Tuning an antibody Fv against a DUF559 domain protein

The landmark of this site was a histidine at the start of a helix, approached by both antibody chains in the starting model. It belonged to the target, a DUF559 domain-containing protein from Bacteroidota.

Target sequence: MNETLTHINGIPIHRNFIEKLPYNPHLKNLLRDKRKAGILSEVLFWKQVRSGSFYNIDFDRQRIIGNYIVDFYVKKLGLVIEINGWSHGKKQIYDEERQKYLESLTLKVFIITDFDIKNNLAVVMKDLERFIIEHYGF

Starting Fv: VH: EVQLVQSGAEVKKPGASVKVSCKASGYNITNYSMHWVRQAPGQGLEWIGGIAAYYDATFYRRKFQGRVTMTADTSTSTVYMELSSLRSEDTAVYYCARFNFFKGAFDYWGQGTLVTVSS VL: DVQVTQSPSSLSASVGDRVTITCRSSESNKDEDGYDLFSWYLHKPGKAPQLLIYEASDRASGVPDRFSGSGSGTDFTLTISSLQPEDFATYYCQQVGADSDTFGQGTKVEIK

A model of the two together, with the target as the first chain:
Amino acid sequence: MNETLTHINGIPIHRNFIEKLPYNPHLKNLLRDKRKAGILSEVLFWKQVRSGSFYNIDFDRQRIIGNYIVDFYVKKLGLVIEINGWSHGKKQIYDEERQKYLESLTLKVFIITDFDIKNNLAVVMKDLERFIIEHYGF
Amino acid sequence: EVQLVQSGAEVKKPGASVKVSCKASGYNITNYSMHWVRQAPGQGLEWIGGIAAYYDATFYRRKFQGRVTMTADTSTSTVYMELSSLRSEDTAVYYCARFNFFKGAFDYWGQGTLVTVSS
Amino acid sequence: DVQVTQSPSSLSASVGDRVTITCRSSESNKDEDGYDLFSWYLHKPGKAPQLLIYEASDRASGVPDRFSGSGSGTDFTLTISSLQPEDFATYYCQQVGADSDTFGQGTKVEIK
Repeated sequence: MNETLTHINGIPIHRNFIEKLPYNPHLKNLLRDKRKAGILSEVLFWKQVRSGSFYNIDFDRQRIIGNYIVDFYVKKLGLVIEINGWSHGKKQIYDEERQKYLESLTLKVFIITDFDIKNNLAVVMKDLERFIIEHYGF
Repeated sequence: EVQLVQSGAEVKKPGASVKVSCKASGYNITNYSMHWVRQAPGQGLEWIGGIAAYYDATFYRRKFQGRVTMTADTSTSTVYMELSSLRSEDTAVYYCARFNFFKGAFDYWGQGTLVTVSS
Repeated sequence: DVQVTQSPSSLSASVGDRVTITCRSSESNKDEDGYDLFSWYLHKPGKAPQLLIYEASDRASGVPDRFSGSGSGTDFTLTISSLQPEDFATYYCQQVGADSDTFGQGTKVEIK
């Protein structure tokens, strides 16, 4: 029986807190560099979710999980949000290995394209609602 | 079983370079980081740096910046440390060690490689 | 760079003695879940270092109950409750940081 975190469209959403995640502290310098870059698609998504503005759910920016820096993390759900450009060749292989690793930690991974954030942001936010209801609704 | 097997002892002259290898087995090195720690005679353990092969990212102690290069060959599961412009003070046993991200510590170590720098 | 001061630098003890080794770091470092990135190692001549304690107080697999770690933040202690013949070795503490990993200078535990 899981504690209710919030409601989305009248549907109760249960908590799924992951108590301990693997952490590579030596990635902090890479993390600092990513934050300084100010990538537009990450800023656009952040504006939609900051300060509990998405159904009172707290999002963390750029969390270190194992050997990876994820774009957004929802601590109370164990939910990773990845913003990817179009993948080709080696980048696609790395994205698949990254997703498999994150899912092996019992995390859920919601993947959005840079294109969709810039051109279809409202649809992205509706897709996120559906994803959360599907995996955490009760 | 996790194992780290290092290359054999080296004798070098001042000003030369040395490249020590660390072959990993029992895990995927792209999911971890590999570090190098040395111990000079009569001294304690000294961290040199490490490499996270997934990002092709290296982390060097400031003291070694400019003299050390770490690389990884994921096809052979081998990590290398090259130390250049050797001095007599670089005489030490060099260890590779795997960093465990759940423990925040070095859980597996290689057997050590003695590097002797003498004129 | 983080400074880690370990004391004593050496000690003499008998089998059965209680041994206490301390470390102080110049700054605290914790992971994103609040655990100290601080560990203790045992090192014998001719062998690789062996992890004893991680996250300040957790024993690594196979480490006997006589080894315990305590402390948080910047002050840490390793205790051996009843020294055994196999415990004569050099002990190192370590703090992990973003820019450097720093070992204490070591404590050599010798037979009296």

All structures and binding outcomes here were predicted in silico, not measured. Each step mutated the best design so far, which I call the parent. Antibody residues are labelled VH or VL and numbered sequentially along each chain; residues without a chain label are the target's.

1. Here's my read on VH Y32T with VL E55W: probably a loss in predicted affinity. VL Glu55 had formed a salt bridge with Lys20, which the uncharged tryptophan only grazed. VL Asp58 picked up a bridge to that lysine, but VL Asp31 lost its own. VH position 32 hardly reached Asn67 either way, so I suspect the missing charge, though neither mutation was tested alone. The starting design remained the parent.

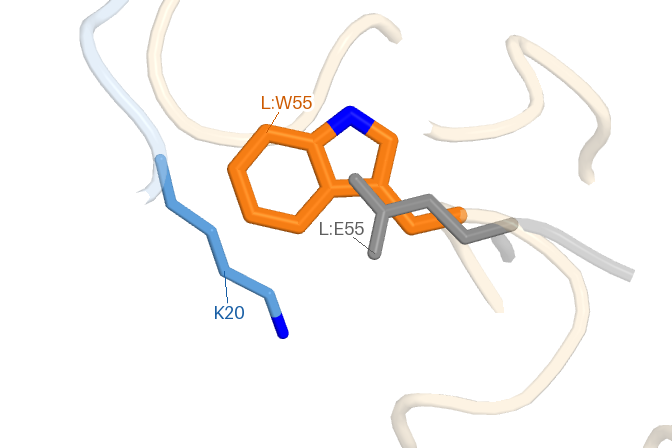
VL E55W beside Lys20, with the old side chain gray, the new one orange and the target blue. Each close-up shows one of several predicted models, with close polar atoms joined by dashes; only those that persist from model to model count as bonds in the text.

2. The binder with VH T30I and VH N31H was predicted to outbind the parent. VH Ile30 kept the backbone hydrogen bond to Asn67 and added packing against Tyr94. Where the asparagine had only skimmed the surface, VH His31 hydrogen-bonded to Tyr68 and lay against Glu97 and Tyr101. Framework residue VH Thr74 also gained a hydrogen bond to Tyr94. Larger CDR-H1 side chains plausibly suited this tyrosine-rich patch, and both mutations were carried forward, sharing the credit.

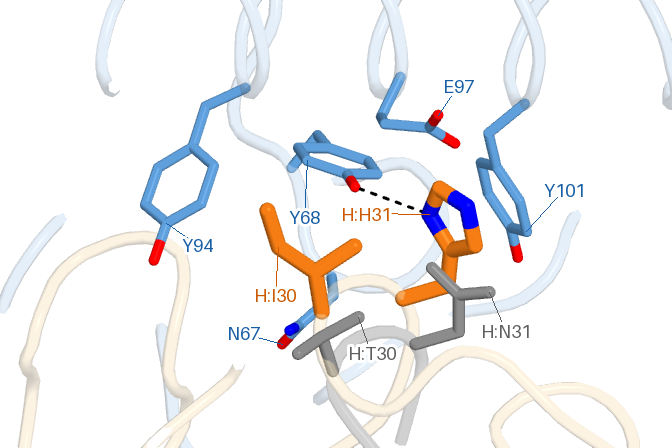
VH T30I and VH N31H with Asn67, Tyr68, Tyr94, Glu97 and Tyr101.

3. VH S33E had no real effect on predicted binding. The CDR-H1 serine had made little contact, whereas glutamate hydrogen-bonded to Asn24 and His26. Its neighbors shifted, though: VH His31 traded Tyr101 for other packing and took over backbone bonding to Asn67 from VH Ile30 and VH Tyr32. Gains and losses may have cancelled, and the serine stayed.

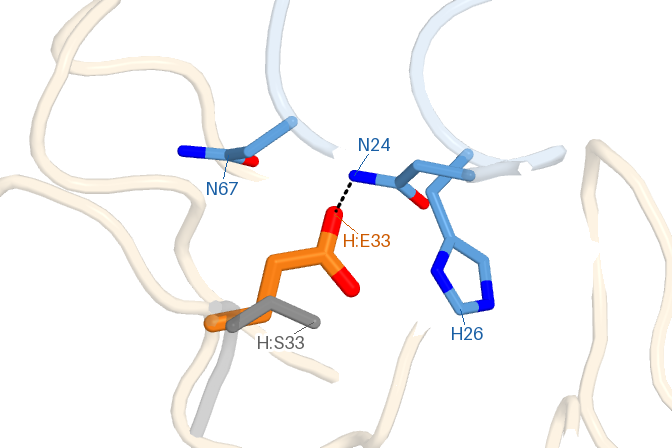
VH S33E with Asn24, His26 and Asn67.

4. VH Y55A with VH F101S: modelled binding held steady versus the parent. In CDR-H2, alanine gave up the tyrosine's broad packing around Leu27, Leu30 and Tyr68, plus hydrogen bonds to Arg98 and the Ile69 backbone. In CDR-H3, serine kept the backbone bond with Tyr23 and most of the phenylalanine's contacts, losing Asn67. Either the tyrosine mattered less than it appeared to, or the serine compensated. Neither mutation was kept.

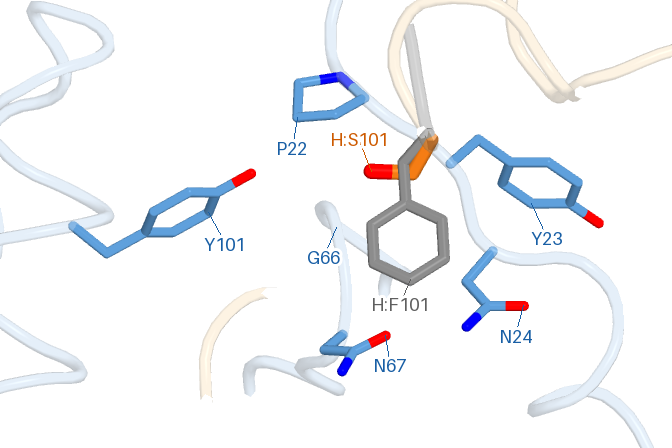
VH F101S with Pro22, Tyr23, Asn24, Gly66 and Asn67.

5. My read on VH F101P: probably a large gain in predicted affinity. Proline still rested on Pro22, Tyr23 and Gly66 and kept the backbone bond with Tyr23, while leaving Asn24 and Asn67. Asn24 instead gained a hydrogen bond from VH Ser33 and packing from VH Phe99. Those contacts hardly explained so large a change; my inference is that proline's restricted backbone held CDR-H3 in a suitable shape. This became the parent.

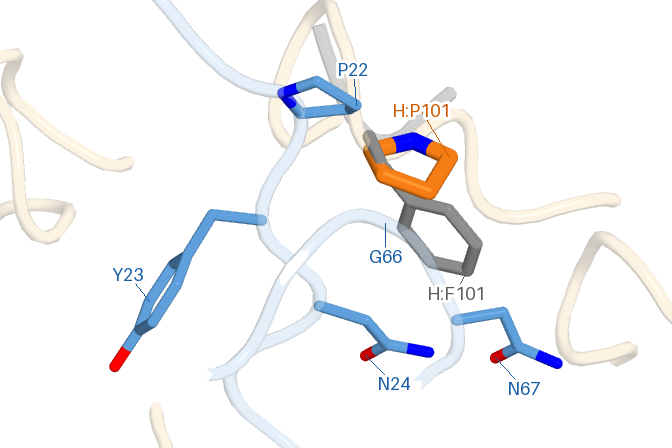
VH F101P with Pro22, Tyr23, Asn24, Gly66 and Asn67.

6. The binder with VL Y35D matched the parent in predicted binding. The CDR-L1 tyrosine had leaned against Lys20, and aspartate replaced that packing with a salt bridge. Lys20 already had acidic partners in VL Asp31 and VL Glu55, so another may have had little to add. The parent was unchanged.

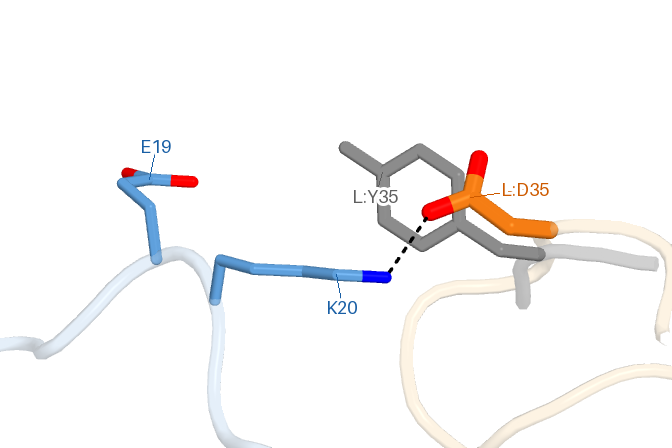
VL Y35D with Glu19 and Lys20.

7. VH P101L with VH F102H weakened predicted binding. Leucine reached Asn24 and Asn67 again and retained the Tyr23 backbone bond, while histidine kept Pro22 but lost the phenylalanine's contact with Leu105. The salt bridges from VL Asp31 to Lys20 and VL Asp33 to Arg63 also went. A looser CDR-H3, poorer hydrophobic packing or both could have been responsible, and the pair was dropped.

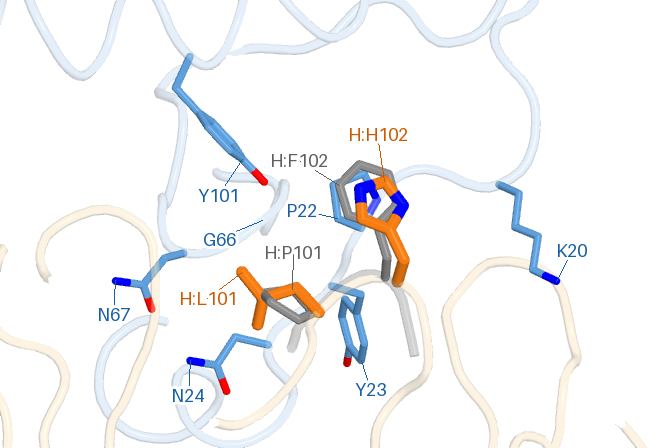
VH P101L and VH F102H with Pro22, Tyr23, Asn24, Gly66 and Asn67.

8. VH A52R: computed binding deteriorated versus the parent. The CDR-H2 alanine had scarcely met Leu27 and Asn67; arginine packed against both and hydrogen-bonded to the Asn67 backbone. CDR-H1 contacts were reshuffled, with VH Ile30 losing Asn67 and Glu97, and VH His31 bonding to them but leaving Tyr101. The long, charged side chain may have crowded its neighbors, and alanine stayed.

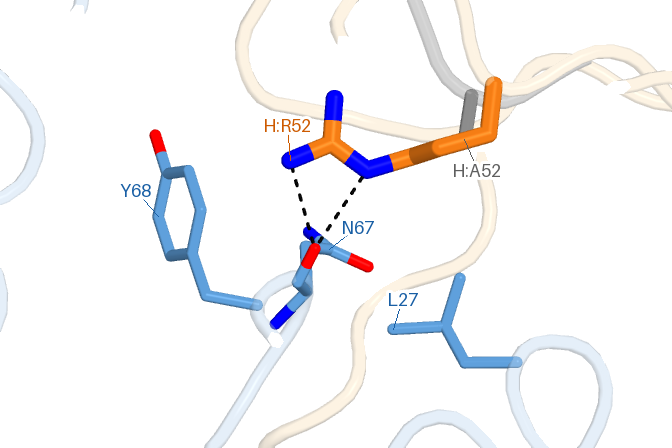
VH A52R with Leu27, Asn67 and Tyr68.

9. Here's my read on VH Y55S with VH F99M: probably a large loss in predicted affinity. VH Ser55 made no lasting contact with the target. In CDR-H3, VH Met99 held only Asn24, where the phenylalanine had also covered Pro25 and His26. Since removing VH Tyr55 was tolerated in step 4, I lean toward blaming the lost CDR-H3 ring, although that earlier step had a different parent and partner mutation. Both changes were discarded.

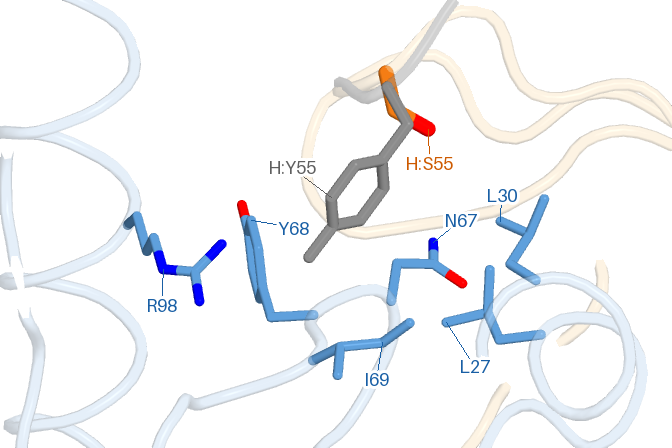
VH Y55S with Leu27, Leu30, Tyr68, Ile69 and Arg98.

10. The binder with VH F102W was predicted to match the parent. Tryptophan preserved the packing with Pro22 and Leu105 and extended it to Lys20 and Leu21. The extra reach brought no clear benefit, perhaps because phenylalanine already covered the useful hydrophobic surface. Phenylalanine was retained.

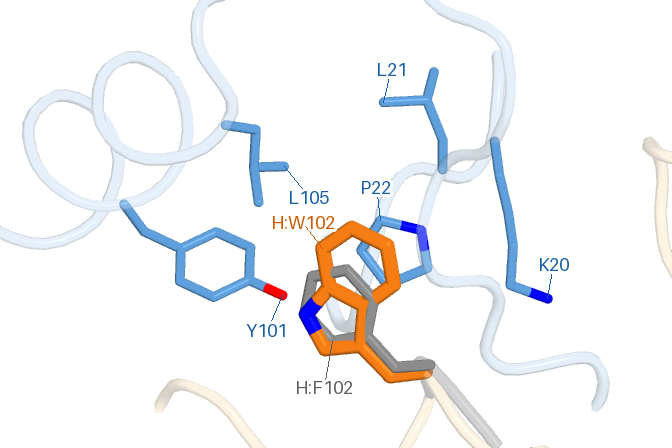
VH F102W with Lys20, Leu21, Pro22, Tyr101 and Leu105.

11. VH F99W with VL D33R left predicted binding essentially unchanged. Tryptophan covered Asn24, Pro25 and His26 as phenylalanine had, consistent with a preference for an aromatic ring there. In CDR-L1, arginine gave up the aspartate's salt bridge with Arg63 and bonded to the backbone of Glu19 instead of Leu21. The contacts didn't explain why the pair tolerated a charge reversal. Neither mutation went forward.

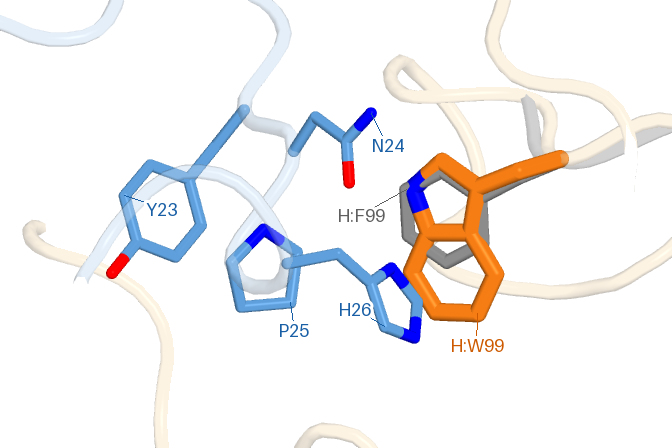
VH F99W with Tyr23, Asn24, Pro25 and His26.

12. VL L37H: predicted binding held level with the parent. The CDR-L1 leucine had sat against Tyr23 and Pro25, while histidine merely brushed Tyr23, and VL Asp31 lost its bridge to Lys20. These contacts apparently contributed little, but with no gain the leucine stayed.

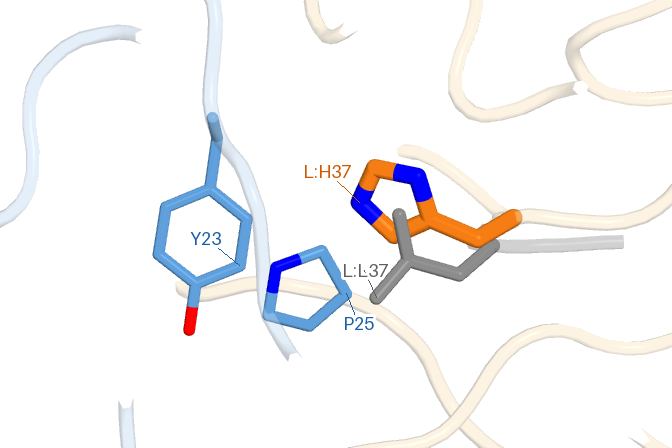
VL L37H with Tyr23 and Pro25.

13. My read on VH H35N with VH Y54M: probably a drop in modelled affinity. In CDR-H1, asparagine largely lost the histidine's contact with His26, and VH Phe99 and VL Asp101 stopped packing there too. In CDR-H2, methionine kept Tyr68 and Tyr94 but lost the tyrosine's hydrogen bonds to Asp95 and Arg98, as one might expect without a hydroxyl. Either change could have done the damage, and neither was kept.

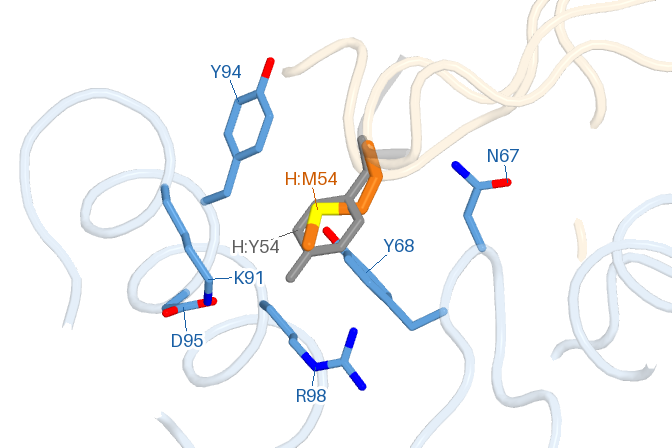
VH Y54M with Tyr68, Tyr94, Asp95 and Arg98.

14. The binder with VH A52S and VH Y55W came out even with the parent in computed binding. Serine added a hydrogen bond to Asn67 with little extra bulk. Tryptophan still lay against Leu30, Tyr68 and Ile69, but lost Leu27 and swapped the tyrosine's hydrogen bonds for one to the Asn67 backbone. It looked like a fair trade, and the parent stood.

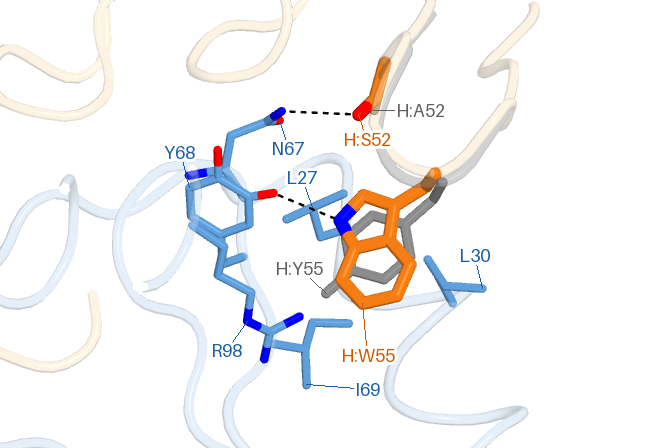
VH A52S and VH Y55W with Leu27, Leu30, Asn67, Tyr68, Ile69 and Arg98.

The best design overall came from step 5 and carried VH T30I, VH N31H and VH F101P. It was predicted to bind far better than the start, with a confidently modelled interface.

Final Fv: VH: EVQLVQSGAEVKKPGASVKVSCKASGYNIIHYSMHWVRQAPGQGLEWIGGIAAYYDATFYRRKFQGRVTMTADTSTSTVYMELSSLRSEDTAVYYCARFNPFKGAFDYWGQGTLVTVSS VL: DVQVTQSPSSLSASVGDRVTITCRSSESNKDEDGYDLFSWYLHKPGKAPQLLIYEASDRASGVPDRFSGSGSGTDFTLTISSLQPEDFATYYCQQVGADSDTFGQGTKVEIK

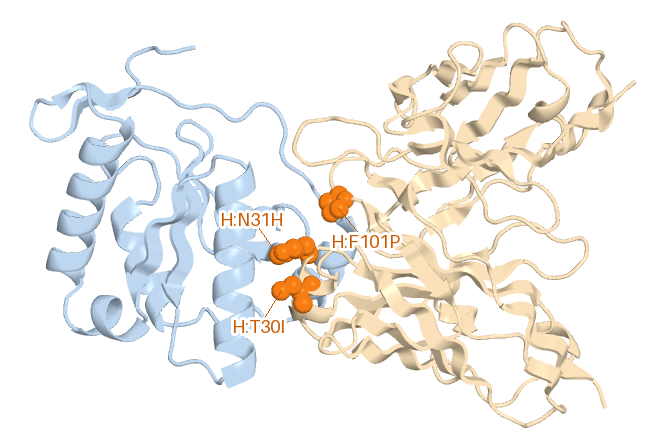
The final complex, with the target pale blue, the binder pale orange and the side chains that differ from the start as orange spheres.

So what did this target want? The predictions favored proline at VH 101, against Pro22, Tyr23 and Gly66, the only mutation that gave a gain on its own. They also favored VH Ile30 and VH His31 together on the patch of Tyr68, Tyr94 and Tyr101. Less directly, paired mutations pointed to an aromatic ring at VH 99 and histidine at VH 35 around His26, a hydrophobic ring at VH 102 for Pro22 and Leu105, tyrosine at VH 54 for Asp95 and Arg98, and an acid at VL 55 for Lys20.

VL 33, VL 35 and VL 37 tolerated the substitutions tried, while the evidence at VH 55 was mixed. On these predictions, I would keep VH 52 small, avoid uncovering His26, and be wary of adding bulk just to touch more of the target.